# Shaping a nanobody against RlpA

The target is the probable endolytic peptidoglycan transglycosylase RlpA from Methylacidiphilum, or one domain of it: MLGGKTSFREELTMFFFYLLFALFPFSYPKKGGTLSPIGMKQRGFASWYAETGHLGKRFVKEHRFTAAHRTLPFGTYVEVQNLKNQKKVLVCIDDRGPFVRGRIIDLSKPAAEKLQMVDAGIVPVELKVVKYSSY

The starting binder is a nanobody: QVQLVESGGGLVQAGGTLKLSCAASGSISGITTMAWYRQAPGKQRELVASISFDGSTIYADSVKGRFTISKDNAENTLYLRMNSLKPEDTAVYYCKAAQYVGSRRYDYWGQGTQVTVSS

Backbone model:
């Protein structure tokens, strides 16, 4: 059980975000997201996720350095530095979230392992936009 | 819990078209992104395309311009329209969903559907 128990307030926050998107359809371009300049930095907290659910164990050995971010376009490469130990990992944004105040990125488990943050669960990080995919 | 069931795979000649479907059911609230992955024998699993609730998409270079991902939110069904199929597209195609329940994120996978493209 990673990241501890989900609080009632956090569940309501996720529900309200989801409800807002359902009630106010957005006319996003297919590419999506908000471009930021290469080299742009952002500080906040990172957490990580493991594959869970009934069928997720089929791919437990899959190795990918990916992350979820609220606004960066899919295909953006971001360097993530753990500010507690200065370790770095390069990740590709392929999902949206997290939707929790103070958290700016959720990392795949392999990326969290590279940052040596799995046991801590949540660490302060600095993100740096490195490049956008050529898509 | 989320259940994903893929369908629409089959045998097709090169240059042909297929449309894959993935029906999502169960406790589907909080699904933020759905995706298609594929795995050919002896190869690592690779992302084919993904789509998020905000309409954001990504495509693998090898399928850009030939494949189109879409989602019917009313039916909670993910689609992959595959045009101009090539023998190298032959693989088992898997549906994936990412879900947030509160602060926790869960990934779910379907059982896969075989696509075979003959010369």
């Amino acid at each position: 059980m990673l990241g501890g128990k989900t609080s009632f307030r956090e569940e309501l926050t996720m529900f309200f975000f989801y409800l807002l998107f359902a009630l106010f359809p957005f006319s996003y371009p297919k590419k999506g997201g908000t471009l930021s300049p290469i080299g742009m930095k952002q500080r906040g907290f990172a957490s990580w996720y493991a594959e869970t659910g009934h069928l997720g164990k089929r791919f437990v050995k899959e190795h990918r350095f990916t992350a979820a971010h609220r606004t960066l376009p899919f295909g953006t490469y971001v360097e993530v530095q753990n500010l507690k130990n200065q370790k770095k990992v390069l990740v590709c944004i392929d999902d949206r979230g997290p939707f929790v105040r103070g958290r700016i990125i959720d990392l795949s488990k392999p990326a969290a392992e590279k940052l040596q943050m799995v046991d801590a669960g949540i660490v302060p990080v600095e993100l740096k936009v490195v490049k956008y995919s050529s898509y | 819990q989320v259940q994903l069931v893929e369908s629409g795979g089959g045998l097709v000649q090169a240059g042909g078209t297929l449309k894959l479907s993935c029906a999502a059911s169960g406790s589907i609230s909080g699904i933020t992104t759905m995706a298609w992955y594929r795995q050919a024998p002896g190869k690592q699993r690779e992302l084919v395309a993904s789509i998020s609730f905000d309409g954001s998409t990504i495509y693998a270079d090898s399928v850009k311009g030939r494949f189109t991902i879409s989602k019917d939110n009313a039916e909670n069904t993910l689609y992959l329209r595959m045009n101009s199929l090539k023998p190298e597209d032959t693989a088992v195609y898997y549906c994936k969903a990412a879900q947030y329940v509160g602060s926790r994120r869960y990934d779910y996978w379907g059982q896969g559907t075989q696509v075979t493209v003959s010369s």

The site centres on a target loop running from Asp94 through Asp95, Arg96, Gly97 and Pro98 to Phe99. Around it lie the target's Phe74, Arg103 and Asp106, and a partly helical stretch from Tyr49 to Arg64. The nanobody meets this surface with its framework and its binding loops, CDR1 to CDR3. Numbering is sequential along each chain and follows no antibody scheme.

All structures and outcomes here are computed rather than measured, so real binding may differ. Each design is compared with its parent, the best design so far.

## 1. Gly55Glu

What does an acidic side chain do at this CDR2 position? The prediction is about level, so the parent stays. Gly55 only grazes the target's Lys30, whereas Glu55 forms a salt bridge with neighbouring Lys31. Such pairs may add little when water competes for both charges.

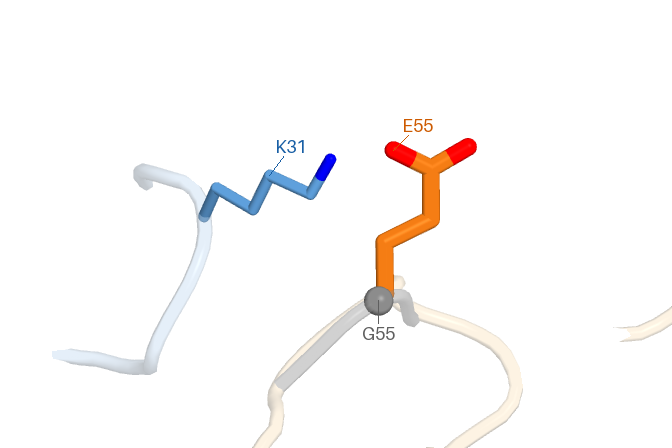
Gly55Glu beside the target's Lys31, with the old side chain gray, the new one orange and target residues blue. Here and below, any dashes link polar atoms that lie close in one sampled model; only those that persist from model to model count as bonds in the text.

## 2. Gly102Ser

Does a small polar side chain matter here in CDR3? It makes no real difference and is not kept. Neither glycine nor serine holds a lasting contact with the target.

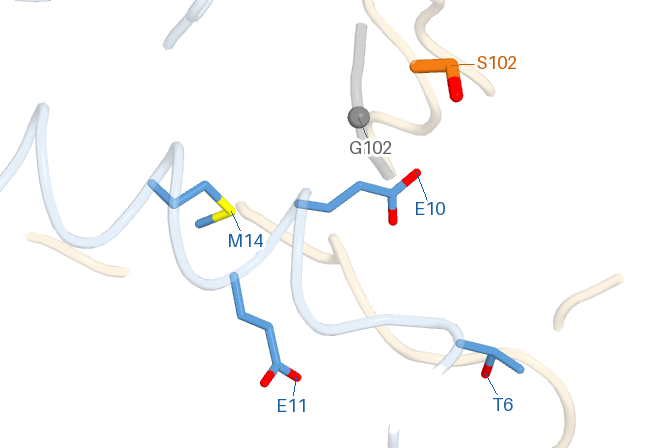
Gly102Ser with the target's Thr6, Glu10, Glu11 and Met14.

## 3. Ser56Ala

What happens when this CDR2 serine loses its hydroxyl? The design roughly ties with the parent, which stays. Ser56 rests against the target's Phe74 and hydrogen-bonds to its Arg96. Alanine does neither and the binder shifts, so these contacts appear dispensable.

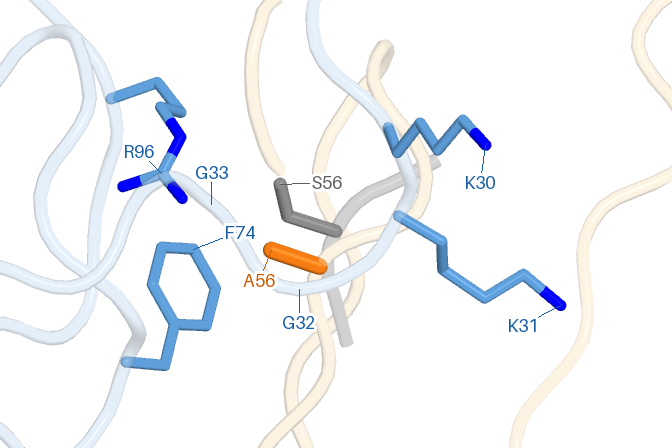
Ser56Ala with target residues including Phe74 and Arg96.

## 4. Ser103Asp

How does a negative charge fare at this CDR3 position? It comes out ahead in the prediction and is carried forward. Serine hydrogen-bonds through its backbone to the target's Arg103, while aspartate forms a salt bridge with that arginine. The charge pairing plausibly explains the gain, though the binder also repositions.

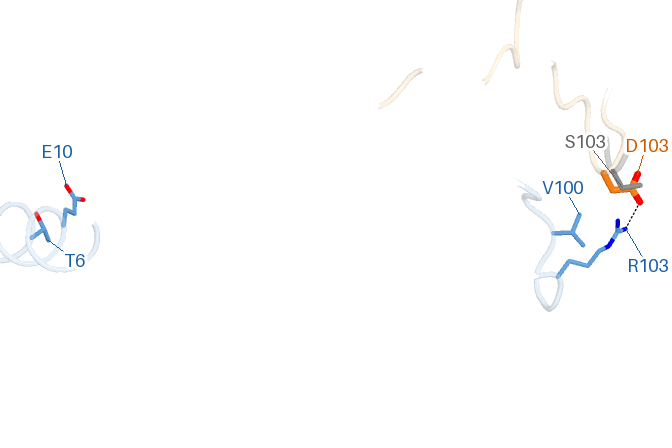
Ser103Asp with target residues including Val100 and Arg103.

## 5. Tyr100Gly

What follows from removing this CDR3 side chain? The design falls far behind in the prediction and is dropped. Tyr100 lies against the target's Gly97, Pro98 and Phe99 and hydrogen-bonds to its Asp106. With glycine the binder cannot be placed reliably, suggesting that tyrosine is an anchor.

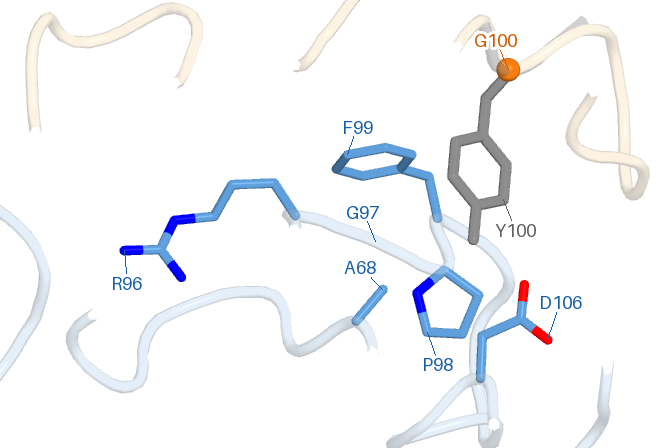
Tyr100Gly laid onto the parent's pose, with the target's Gly97, Pro98, Phe99 and Asp106.

## 6. Tyr100Ile + Asp103Ser + Arg105Ser + Tyr106Trp

How does a broader rewrite of CDR3 compare? It comes out far behind, with no dependable predicted arrangement, and the parent stays. The mutations remove Tyr100's ring and the charges pairing Asp103 with target Arg103 and Arg105 with target Asp95. Tyr106 has no lasting contact to lose. No single mutation can be assigned the blame.

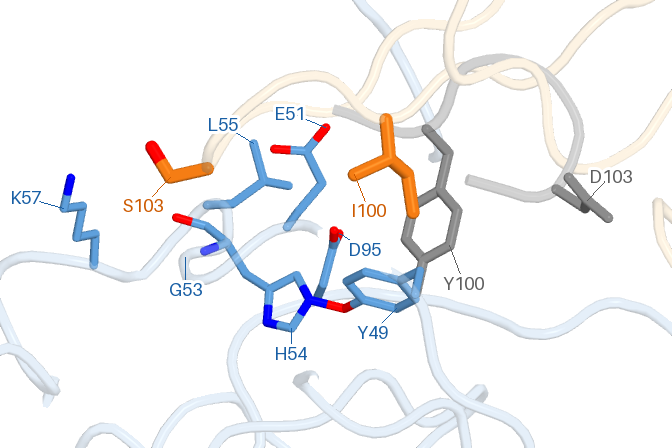
Tyr100Ile + Asp103Ser with target residues including Tyr49, Glu51 and Asp95.

## 7. Tyr108Asp

What about trading a ring for an acid at the end of CDR3? The prediction hardly moves, and tyrosine stays. Tyr108 brushes the target's His54, while Asp108 hydrogen-bonds to target Thr52, apparently too small a gain to matter here.

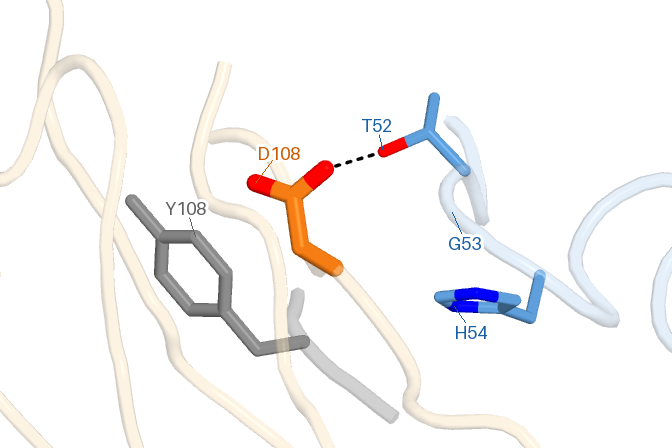
Tyr108Asp with the target's Thr52, Gly53 and His54.

## 8. Ser50Asn

Does a longer polar side chain suit the start of CDR2? This design comes out ahead in the prediction and becomes the parent. Serine scarcely reaches the target's Phe74 and Asp94. Asparagine rests on that ring and hydrogen-bonds to the Asp94 backbone, so its extra reach probably helps.

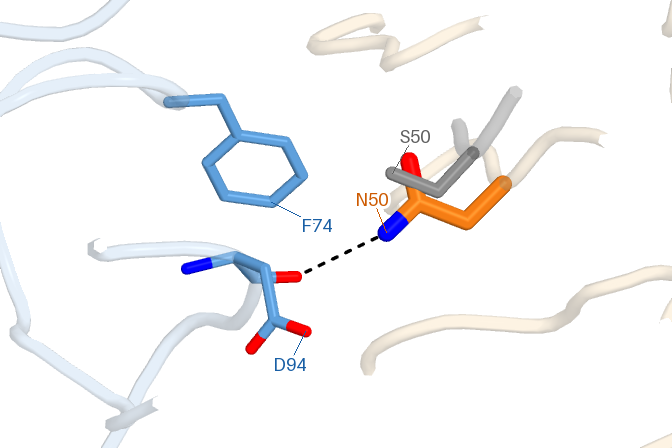
Ser50Asn with the target's Phe74 and Asp94.

## 9. Phe53Val

How does a smaller hydrophobic residue fare in CDR2? It lands behind in the prediction and is not kept. In the parent, Phe53 leans on the target's Arg96. Valine holds no contact, probably because it is too short.

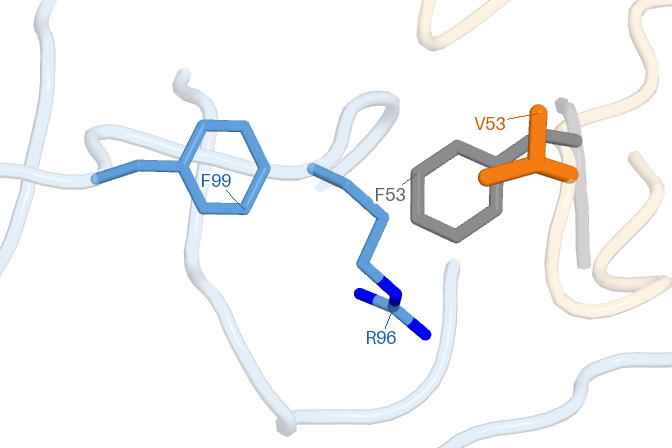
Phe53Val with the target's Arg96 and Phe99.

## 10. Tyr100Leu

Can leucine take the place of this CDR3 tyrosine? The prediction puts it far behind, so tyrosine stays. Leucine keeps neither the packing on target Gly97 to Phe99 nor the hydrogen bond to target Asp106, and the binder moves. Hydrophobic bulk alone seems insufficient, though the roles of ring and hydroxyl are not separated.

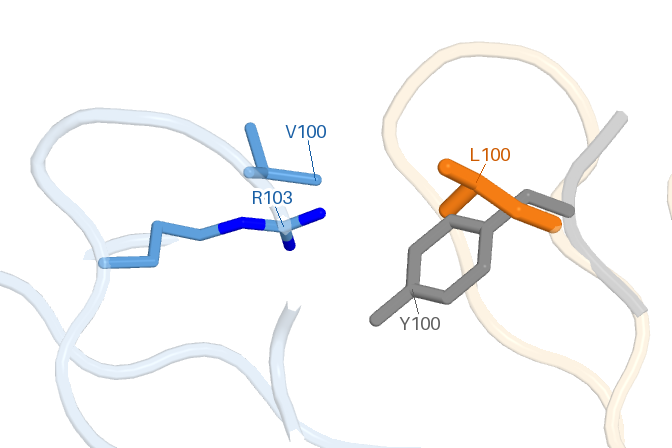
Tyr100Leu with the target's Val100 and Arg103, the parent laid onto the new pose.

## 11. Phe53Lys + Ala98His + Tyr100His + Tyr108Ser

What do more polar residues across CDR2 and CDR3 bring? The design finishes far behind in the prediction and is discarded. Phe53 and Tyr100, which lie against the target's central loop, are both replaced, and no trustworthy placement emerges. Ala98 and Tyr108 have only glancing contacts in the parent. Losing Tyr100 is a likely contributor, but is not isolated.

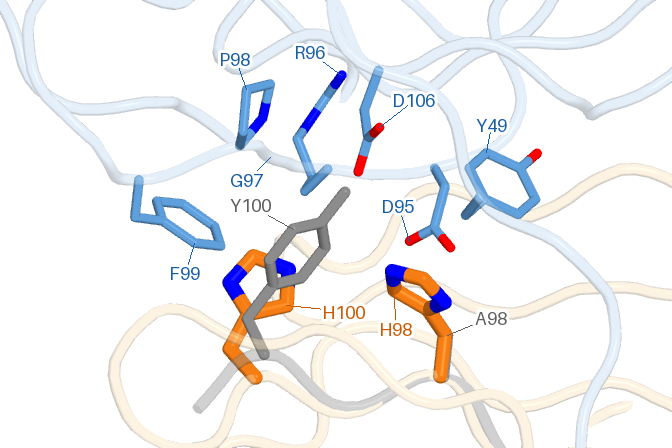
Tyr100His + Ala98His laid onto the parent's pose, with the target's Asp95 to Phe99 and Asp106.

## 12. Ser52Tyr

What does an aromatic ring do at this CDR2 position? It leaves the design far behind in the prediction, and serine stays. Ser52 sits against target Phe74, whereas tyrosine meets target Arg96 in a shifted complex. The binder's Thr32 and Thr33 lose hydrogen bonds to target Asp95, as does its Asn50 to target Asp94. The ring may be too bulky for the parent's fit.

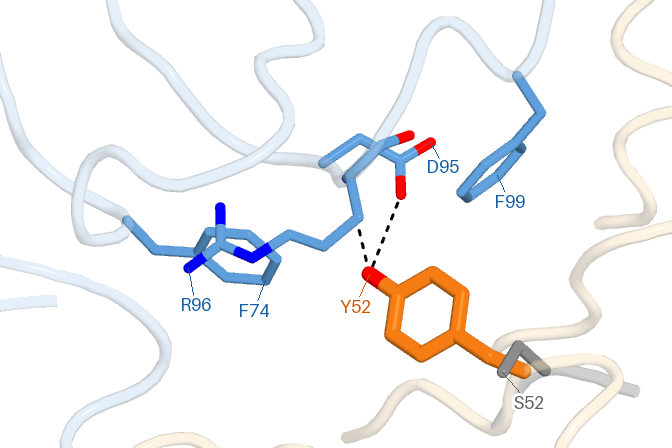
Ser52Tyr with the target's Phe74, Asp95, Arg96 and Phe99, the parent laid onto the new pose.

## 13. Thr32Asn + Phe53Asp + Asp103Tyr + Tyr106Glu

What if all three loops change together? The combination comes out far behind in the prediction and is dropped. Asn32 loses threonine's hydrogen bond to target Asp95, and Asp53 loses the packing on target Arg96. Tyr103 trades the salt bridge with target Arg103 for a backbone hydrogen bond and touches target Ile122, while binder position 106 stays marginal. The whole binder shifts, and the causes cannot be separated.

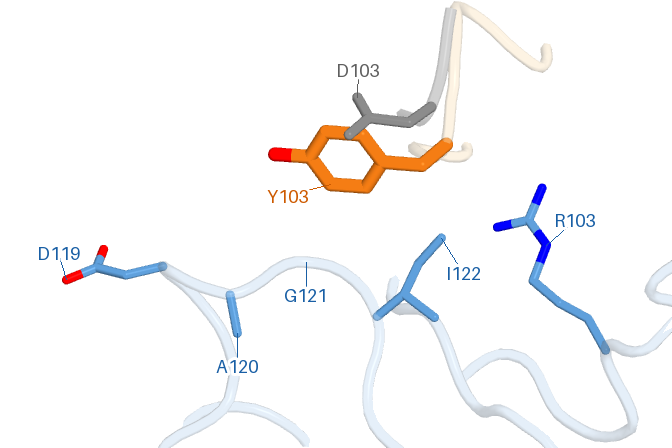
Asp103Tyr with the target's Arg103 and Ile122, the parent laid onto the new pose.

## 14. Thr33Asp

How does CDR1 respond to an acid here? The design drops far behind in the prediction, so threonine stays. Thr33 hydrogen-bonds to the target's Asp95. Aspartate would set one negative charge against another, which may be why no convincing complex forms.

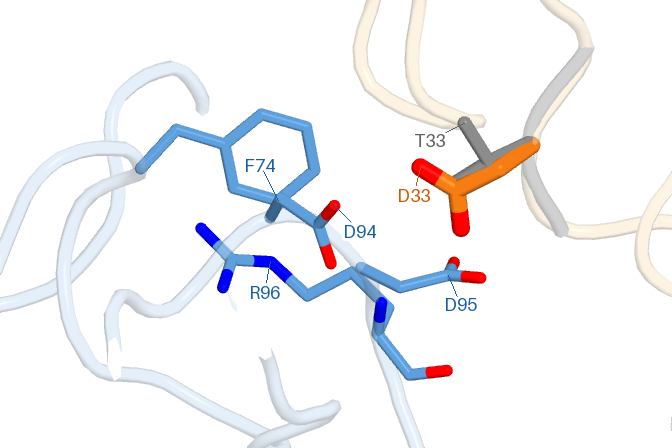
Thr33Asp laid onto the parent's pose, with the target's Phe74, Asp94, Asp95 and Arg96.

## 15. Asp54Asn

What happens when this CDR2 acid becomes a neutral amide? The design comes out far ahead in the prediction and is the new parent. Local contacts do not explain this: Asp54 has a salt bridge with target Arg96, and Asn54 has no lasting contact.

The gain may come from the way the binder resettles. Framework Tyr37 now hydrogen-bonds to target Asp94, and the backbone of framework Arg45 to target Arg64. Meanwhile, the binder's Thr32 and Asn50 give up their earlier hydrogen bonds, and its Ser52 leaves target Phe74.

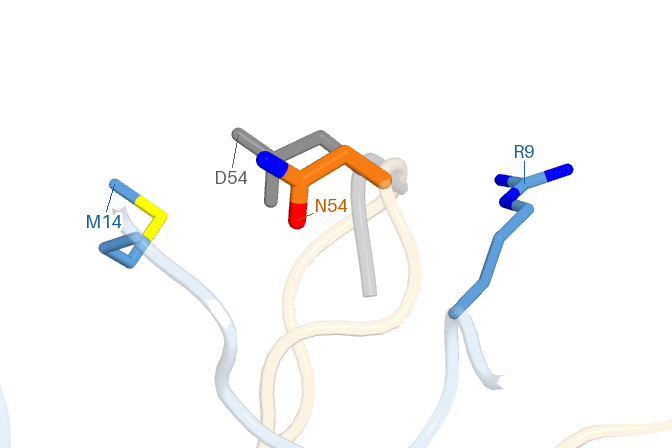
Asp54Asn with the target's Arg9 and Met14, the parent laid onto the new pose.

## 16. Thr32Val

Does swapping a hydroxyl for a methyl matter in CDR1? The prediction is essentially unchanged, and the parent stays. Both residues rest on the target's Phe99, so a similar shape seems sufficient in this arrangement.

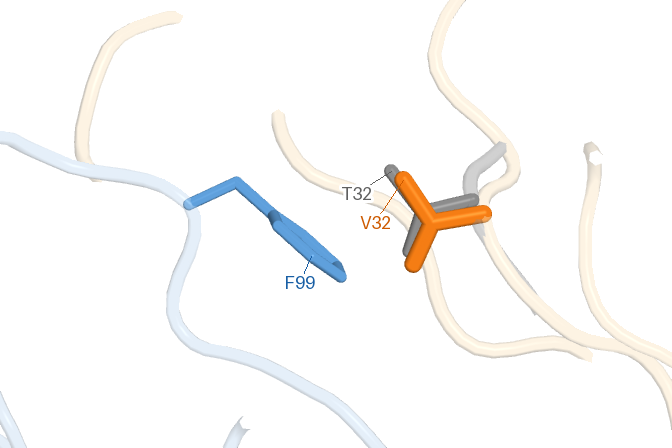
Thr32Val with the target's Phe99.

## 17. Ile58Tyr + Val101Leu + Asp107Asn + Tyr108Asp

How do these CDR2 and CDR3 mutations fare together? They move ahead in the prediction, and all are kept. Tyr58 retains isoleucine's contact with target Phe74, and binder position 101 remains unengaged. Asn107 preserves the backbone hydrogen bonds to target Ala50 and Thr52 while removing a negative charge near target Asp95. Asp108 hydrogen-bonds to that same Thr52, where tyrosine only packs, and the binder's Arg105 and Tyr106 gain contacts with target Ala50. Reduced repulsion may help, but no mutation can be credited alone.

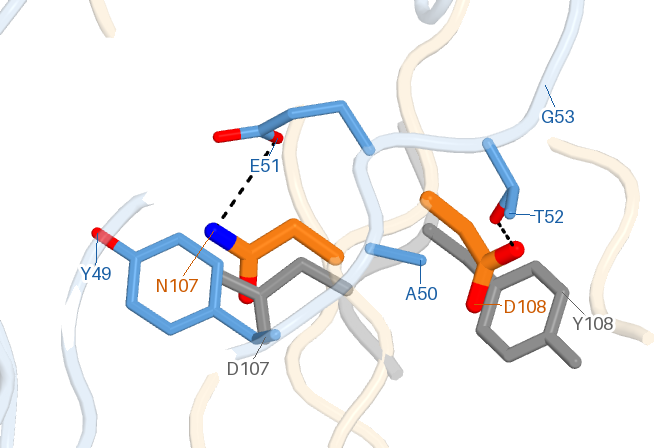
Asp107Asn + Tyr108Asp with the target's Tyr49 to Gly53.

## 18. Asp103Thr

What does a neutral residue do at this CDR3 position now? It runs about even with the parent, which stays. Asp103 no longer has its salt bridge in this parent, and both residues hydrogen-bond to target Arg103 through their backbone, which probably makes the side chain less important.

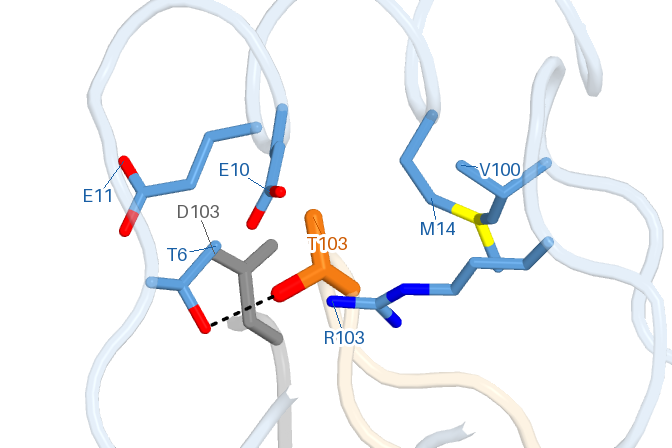
Asp103Thr with target residues including Val100 and Arg103.

## What this target wants from a binder

The best design overall is: QVQLVESGGGLVQAGGTLKLSCAASGSISGITTMAWYRQAPGKQRELVANISFNGSTYYADSVKGRFTISKDNAENTLYLRMNSLKPEDTAVYYCKAAQYLGDRRYNDWGQGTQVTVSS

It carries Ser50Asn + Asp54Asn + Ile58Tyr + Val101Leu + Ser103Asp + Asp107Asn + Tyr108Asp and comes out far ahead of the start in the prediction, with a confidently modelled interface.

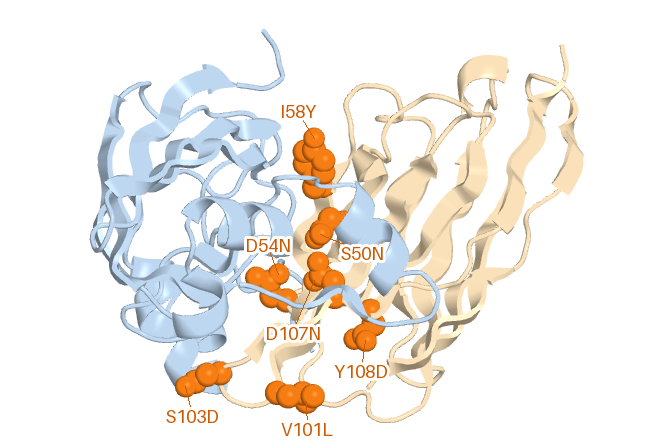
The final complex, with the target pale blue, the binder pale orange and side chains that differ from the start as orange spheres.

The predictions favor tyrosine at binder position 100, lying on the target's Pro98 and Phe99 and hydrogen-bonding to its Asp106. Around the target's acidic Asp94 and Asp95, they favor hydrogen-bond donors and positive charges, supplied by the binder's Thr33, Tyr37, Asn50, Lys96 and Arg105. At binder position 54, neutral asparagine is strongly preferred to aspartate.

The favored design also pairs the backbone of binder residues 105, 107 and 109 with the target's Ala50 to His54 stretch. Its Leu47 and Tyr58 cover target Phe74, and its Arg45, Tyr94 and Trp109 cover target Phe59, although none of these is tested alone. In this arrangement, the binder tolerates valine at 32 and threonine at 103.

The predictions argue against replacing the binder's Tyr100, placing an acid at 33, putting a bulky ring at 52 or shrinking Phe53 to valine. They also favor judging each mutation by the whole interface, since adding a salt bridge can change little and losing one can accompany a large gain.